Interviewer: The target is holo-[acyl-carrier-protein] synthase from Alicyclobacillus: MILGVGTDIVETKRIRAAIERRGQAFFDKVLGPSERQTALGYGAARQIEYVAGRFAAKEALAKAIGCGLGNLAMRHVDIILVSGQGLQIRAQAPSALADLPASDRVHVSISHEKSIAFATAIWERR

The starting minibinder is: DDEEEDEDRIRIVKQFIEVLAALYKVSPEFFKEVAAEGAEKFKKNPKAFKLFVRLLEEVIESQ

Computed backbone of the complex, before any changes:
Amino acid sequence: MILGVGTDIVETKRIRAAIERRGQAFFDKVLGPSERQTALGYGAARQIEYVAGRFAAKEALAKAIGCGLGNLAMRHVDIILVSGQGLQIRAQAPSALADLPASDRVHVSISHEKSIAFATAIWERR
Amino acid sequence: DDEEEDEDRIRIVKQFIEVLAALYKVSPEFFKEVAAEGAEKFKKNPKAFKLFVRLLEEVIESQ
């Protein structure tokens, strides 16, 4: 049973501007621990694209569960690409995602164009 | 440049409509919510908005 759906569109130029203005603080705000490690391996252009996708996905997730970005606590959420399984979401307290019942699952997809990231999130109860 | 950004937005509209088409089949209530959000996201880009409305109507009519 679908309990929520969220989408978000993020322009990469907005992310580039945020990174130029705030540097590491922006990465630390948006990315979870595993995501930060992944981003460290990228050059600047790919870091912008990666962060834009993760920001869009976390916005979409927050909309899907109805908690807002503050309660989602983006820096405590990892969205990890797992070979053969696609994007997997791992969350730690104090993220609202960490409080979801065991019966519930969240799903996210991310797509990229050169200037835009698009994400969709679904909250379901099994 | 403007042409490349328009092309990116057109591709995103089509992907957004794919999400709406899937929702139409399973949840009319969520379809309406997400469609309204899409209209707000695209309304300030005339080319994207015109395509969004056209494709949205096609989803509804295709049943």

Designer: All structures and outcomes here are computed predictions, untested by experiment.

Interviewer: Would the binder variant D8→R + F30→V be preferred over the starting design?

Designer: No, the start is predicted to bind far better and remains our baseline. Binder D8 hydrogen-bonds to target S115, while F30 lies across the target strand from I2 to V5. The variant has no reliable placement, and neither change can be blamed alone.

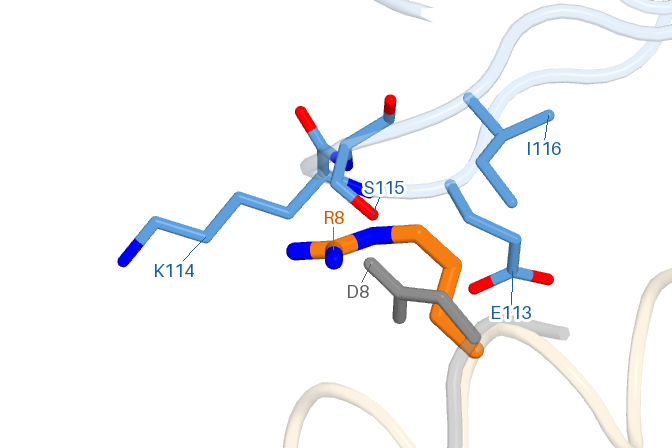
D8→R is overlaid on the earlier pose near target E113 and S115, with the old side chain gray, the new one orange and target residues blue. The close-ups each come from a single predicted structure, whose polar contacts are dashed; some don't hold up in repeat predictions, and the text doesn't count them.

Interviewer: I'm worried I12→L might wreck binding. Should I be?

Designer: Yes, binding is predicted to worsen sharply. On the binder's first helix, I12 nestles among target I9, E113, I116 and F118. With leucine, no convincing complex emerges. It is similarly hydrophobic but branches farther from the backbone, so shape probably matters here.

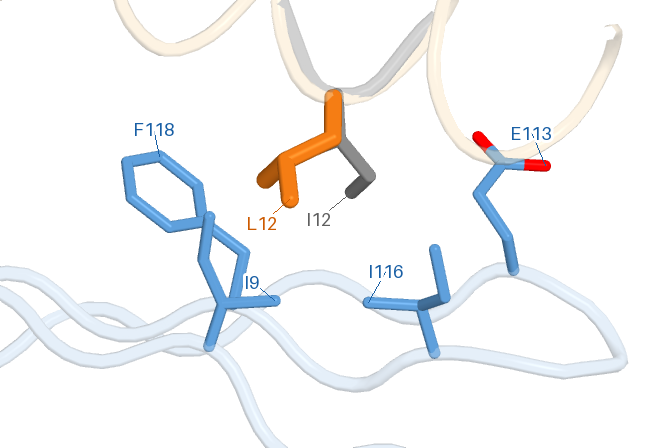
I12→L is overlaid on the earlier pose among target I9, E113, I116 and F118.

Interviewer: Would R11→K + F16→Y hurt the binder's grip?

Designer: No, the predicted grip improves greatly, and this becomes the baseline. Both sit on the first helix. K11 preserves arginine's salt bridge to target E113. Y16 keeps the ring's packing against target T7, I9 and F118 and adds a hydrogen bond to T7. That bond is a plausible contributor, though this step doesn't separate the changes.

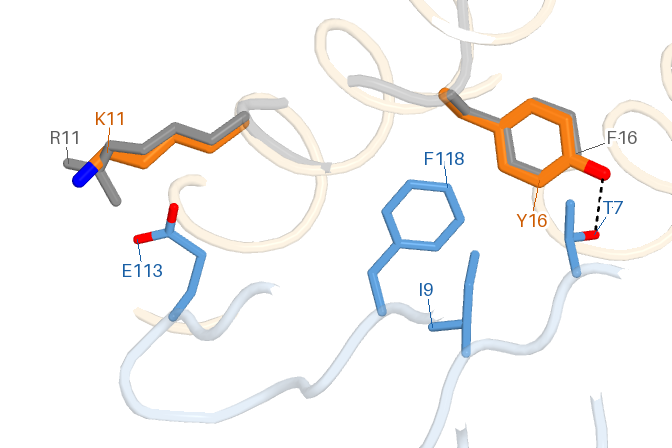
R11→K + F16→Y is shown with target T7, I9, E113 and F118.

Interviewer: True or false: V34→G binds less tightly than the baseline.

Designer: True, far less tightly in the prediction. V34, on the second helix, rests against target V5, and the glycine variant finds no dependable pose. Glycine removes that packing side chain and may also loosen the helix.

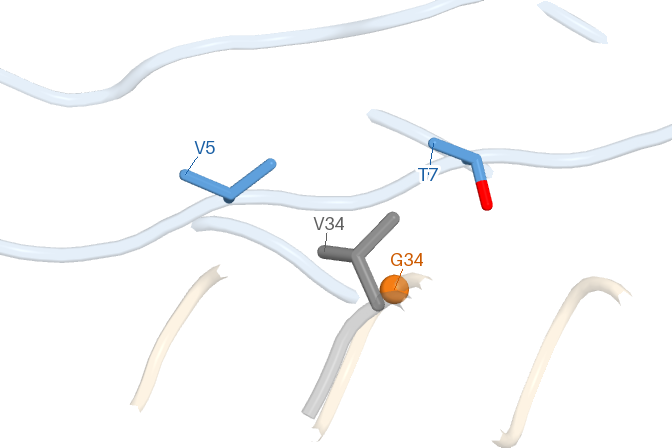
V34→G is shown beside target V5 and T7.

Interviewer: Would F42→L be preferred for engaging the target?

Designer: No, the baseline is expected to bind far better. F42, on the second helix, presses against target I9, and with leucine the binder's placement becomes uncertain. A smaller, nonaromatic side chain may not fill the same space.

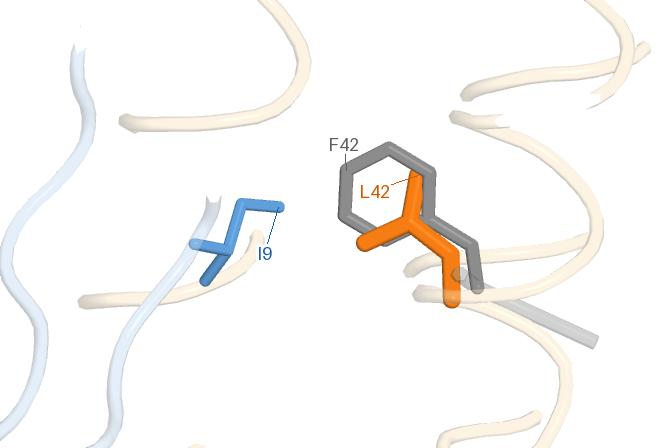
F42→L is shown beside target I9.

Interviewer: Should I worry that D8→W + V19→L might wreck binding?

Designer: Yes, predicted binding is much worse. In the baseline, binder D8 hydrogen-bonds to the target loop at S115, and V19 touches target F118. Both replacements are larger and might crowd the first helix's interface, but there is no trustworthy pose to show whether either does.

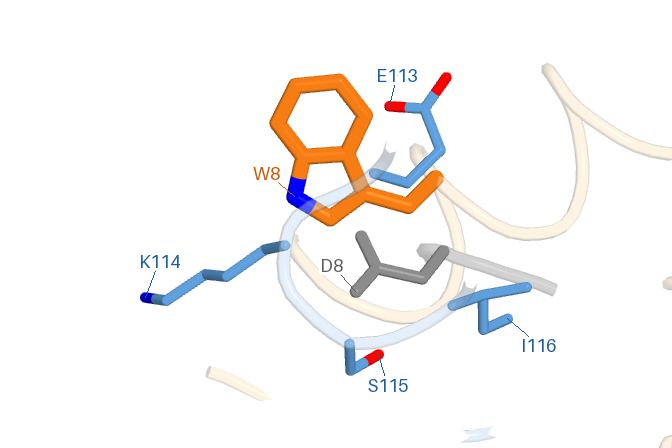
D8→W is shown with target E113, K114, S115 and I116.

Interviewer: Would R9→W hurt the binder's hold on the target?

Designer: No, it is predicted to improve it, so W9 joins the baseline. Arginine at this first-helix position forms a salt bridge with target E11 and touches I116. Tryptophan gives up the bridge but lies against target I9, E11 and I116. The broad ring's packing seems to outweigh both that loss and a new approach of binder E5 to the similarly charged target E11.

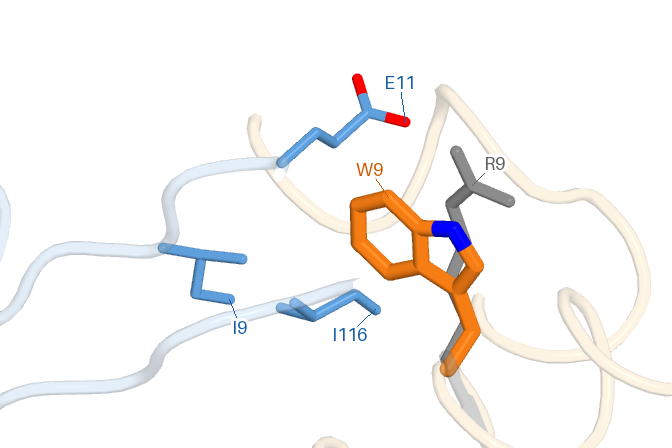
R9→W is shown with target I9, E11 and I116.

Interviewer: True or false: Q15→K binds less tightly than the baseline.

Designer: False; predicted binding is roughly equal, and Q15 stays. This first-helix glutamine hydrogen-bonds to target S111 and leans on F118. Lysine touches both without the bond, and binder E37 loses contact with target K63. Neither lost interaction appears essential.

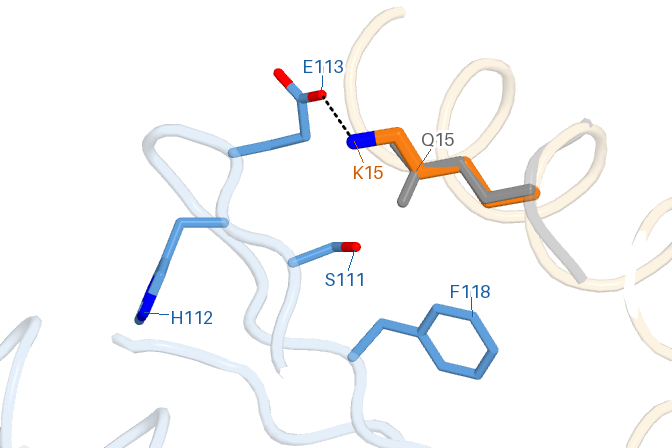
Q15→K is shown near target S111, E113 and F118.

Interviewer: Would D8→A be preferred over the baseline?

Designer: No, neither is predicted to bind better, so the baseline stands. Alanine only grazes the target, losing the hydrogen bonds to S115. The salt bridges from binder E5 to target K13 and binder K11 to target E113 go too. Removing aspartate's negative charge from beside E113 may compensate.

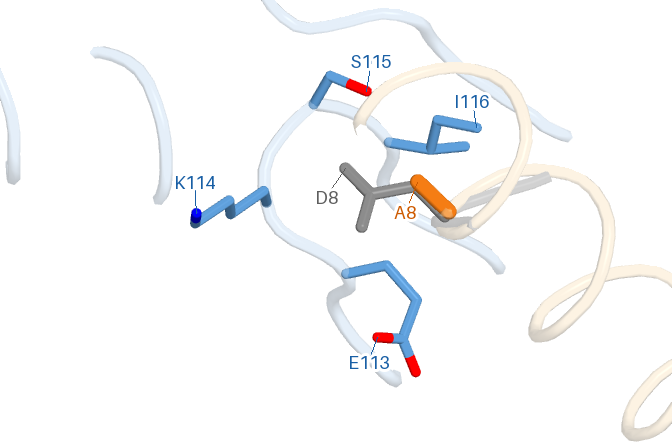
D8→A is shown near target E113, S115 and I116.

Interviewer: I'm worried about V26→L. Should I be?

Designer: No, it seems to leave predicted binding alone, and it isn't kept. Either side chain at this first-helix position merely brushes target I2, so the extra carbon apparently finds little to do. Binder E37 loses its contact with target K63 at no evident cost.

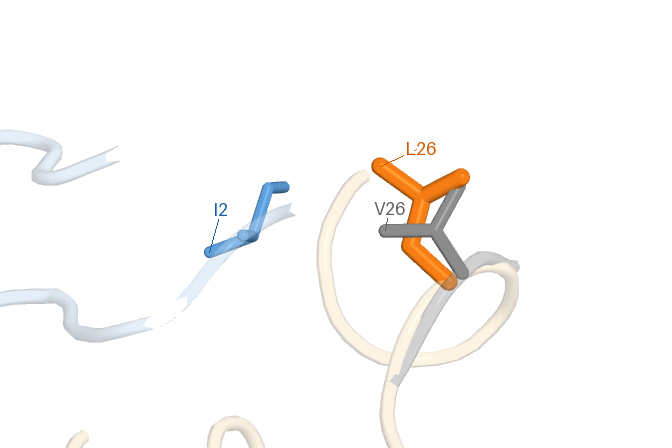
V26→L is shown near target I2.

Interviewer: Would Y16→S + V34→Y hurt the binder's grip?

Designer: Yes, the modelled grip weakens greatly. S16 still touches target F118 but gives up T7 and I9. Y34 leaves target V5 to meet T7 and hydrogen-bond to T120, and binder E5 loses its bridge to target K13. Lost hydrophobic packing on the strands is a likely cause, though either change could be responsible.

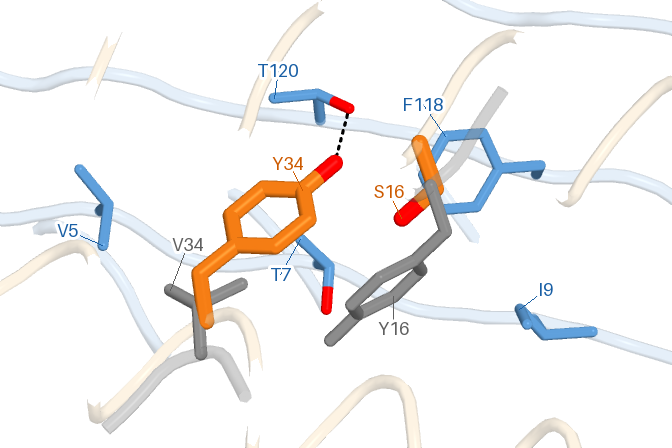
Y16→S + V34→Y is shown with target V5, T7, I9, F118 and T120.

Interviewer: True or false: V34→L binds less tightly than the baseline.

Designer: True, it is predicted to bind less tightly. Leucine keeps valine's contact with target V5 and also reaches T7, so the contacts don't explain the decline. Taken with the glycine result, it suggests a space suited to valine's size and shape.

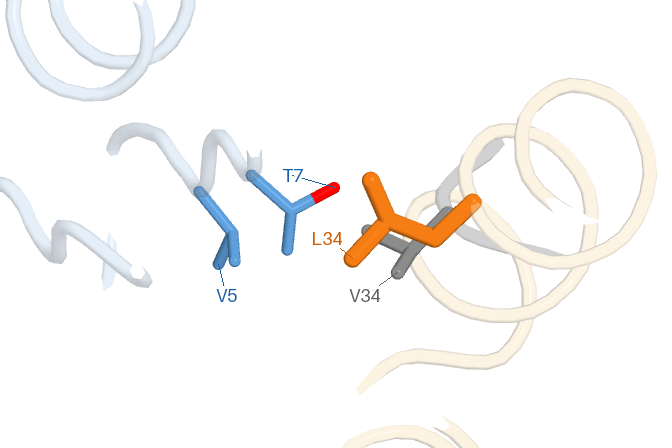
V34→L is shown beside target V5 and T7.

Interviewer: Would D8→V be preferred for engaging the target?

Designer: No, the baseline has better predicted binding. Valine still meets target E113 and I116, but the hydrogen bonds to S115 disappear, as do the salt bridges made by binder E5 and K11. Alanine loses those without penalty, so valine's branched shape or lower helix propensity may be the difference.

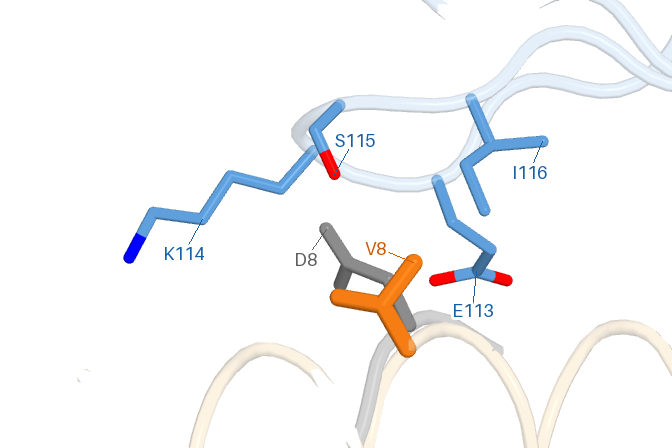
D8→V is shown near target E113, S115 and I116.

Interviewer: Should I be worried that E61→A might spoil binding?

Designer: No, computed binding stays about the same, and the baseline is unchanged. This position is on the binder's third helix, where neither glutamate nor alanine makes lasting contact with the target.

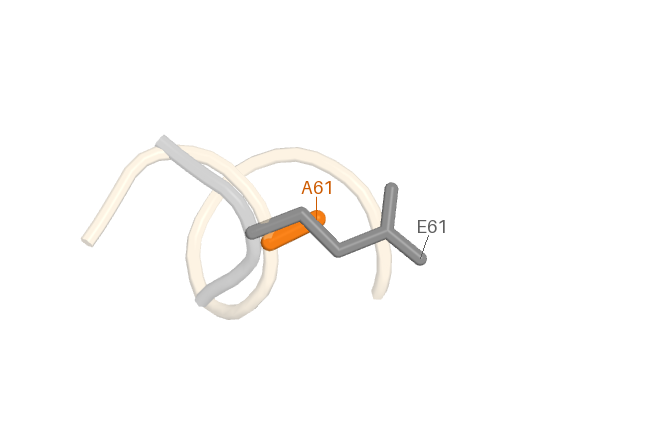
E61→A is shown with no target residue close enough to draw.

Interviewer: Would D8→A + Q15→K loosen the binder's hold?

Designer: No, binding is expected to hold steady, though the pair isn't carried forward. The hydrogen bonds to target S115 and S111 go, while A8 touches target E113. K15 stays against target F118 and forms a salt bridge with E113 as binder K11 loses its own, perhaps an even trade. Binder E5 and E37 also let go of target K13 and K63, respectively.

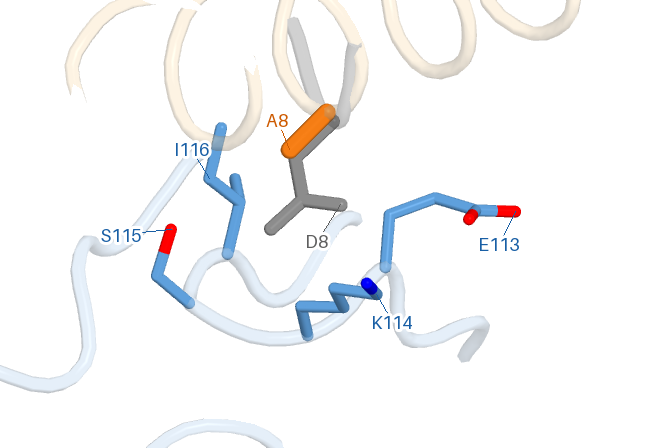
D8→A is shown with target E113, K114, S115 and I116.

Interviewer: True or false: F30→V + K41→Y binds less tightly than the baseline.

Designer: True, and by a large predicted margin. On the second helix, V30 retains only target V5 from the stretch phenylalanine covers. Y41 trades lysine's salt bridge with target D8 for hydrogen bonds to target D8, K63 and the T7 backbone. Binder E5, V34 and E37 lose contacts too. The missing ring at 30 may matter, but its effect isn't isolated.

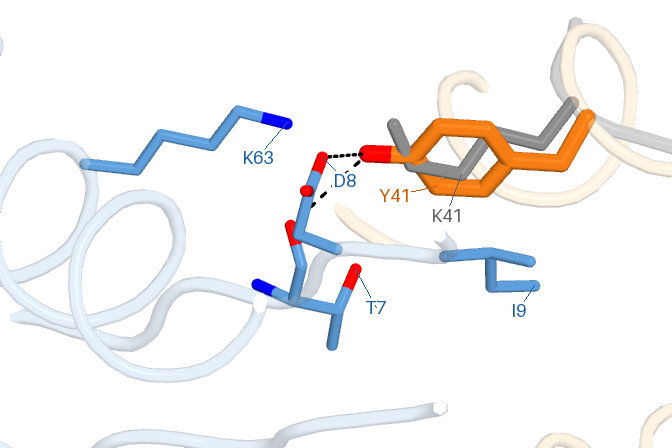
K41→Y is shown with target T7, D8, I9 and K63.

Interviewer: Would K44→G be preferred over the baseline?

Designer: No, the predictions favor neither, so K44 stays. Glycine removes a salt bridge from the second helix to target E11, and binder E5 and E37 lose their links to target K13 and K63. These charged contacts seem to contribute little, as is common where water competes for them.

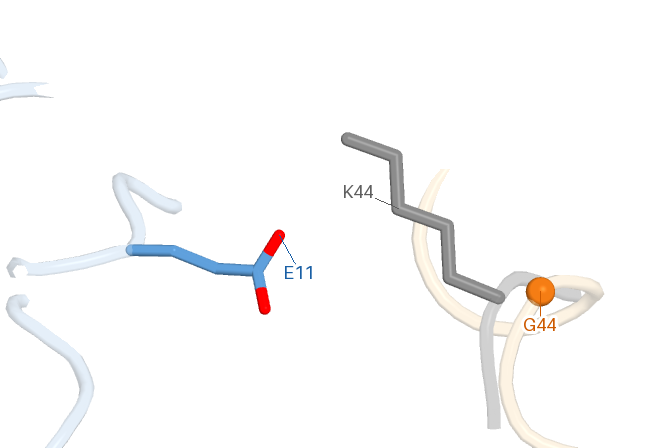
K44→G is shown near target E11.

Interviewer: I'm worried Q15→H + F30→I might wreck binding. Should I be?

Designer: Yes, binding is predicted to fall steeply. H15 keeps target F118 but loses the hydrogen bond to S111. I30 touches target V5 and no longer covers I2, L3 or G4. Since Q15→K loses the same bond harmlessly, suspicion leans toward position 30, although histidine could carry its own cost.

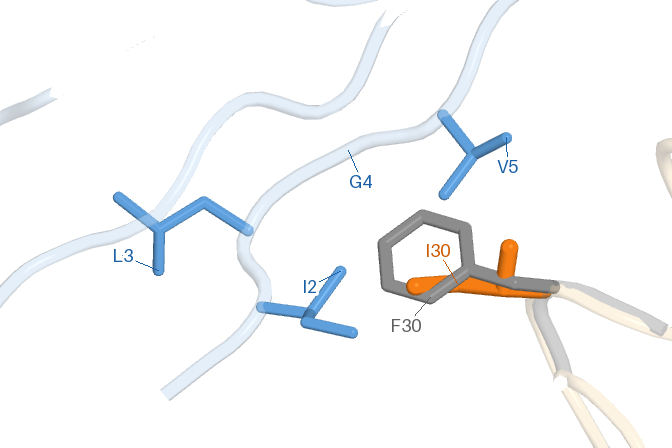
F30→I is shown with target I2, L3, G4 and V5.

Interviewer: Which design comes out best overall?

Designer: The one carrying R9→W + R11→K + F16→Y, predicted to bind far better than the start, with a confidently modelled interface: DDEEEDEDWIKIVKQYIEVLAALYKVSPEFFKEVAAEGAEKFKKNPKAFKLFVRLLEEVIESQ

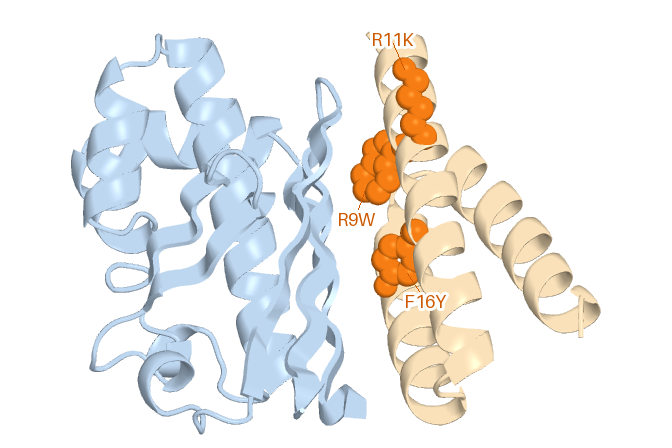
The whole final complex shows the target in pale blue and the binder in pale orange, with side chains that differ from the start as orange spheres.

Interviewer: So what does this target want from a binder?

Designer: The predictions favor closely fitted hydrophobic side chains over its strands. On the binder's first helix, that means tryptophan at 9 and isoleucine at 12 against target I9 and I116, plus tyrosine at 16 reaching target T7, a choice favored together with lysine at 11. On the second helix, they favor valine at 34 against target V5, phenylalanine at 42 against target I9, and probably phenylalanine at 30, though that evidence comes only from paired changes.

They are more tolerant of alanine at binder positions 8 and 61, lysine at 15, leucine at 26 and glycine at 44. They argue against valine, and possibly bulkier residues, at 8, against shrinking the aromatic side chains, and against assuming leucine can stand in at 12, 34 or 42.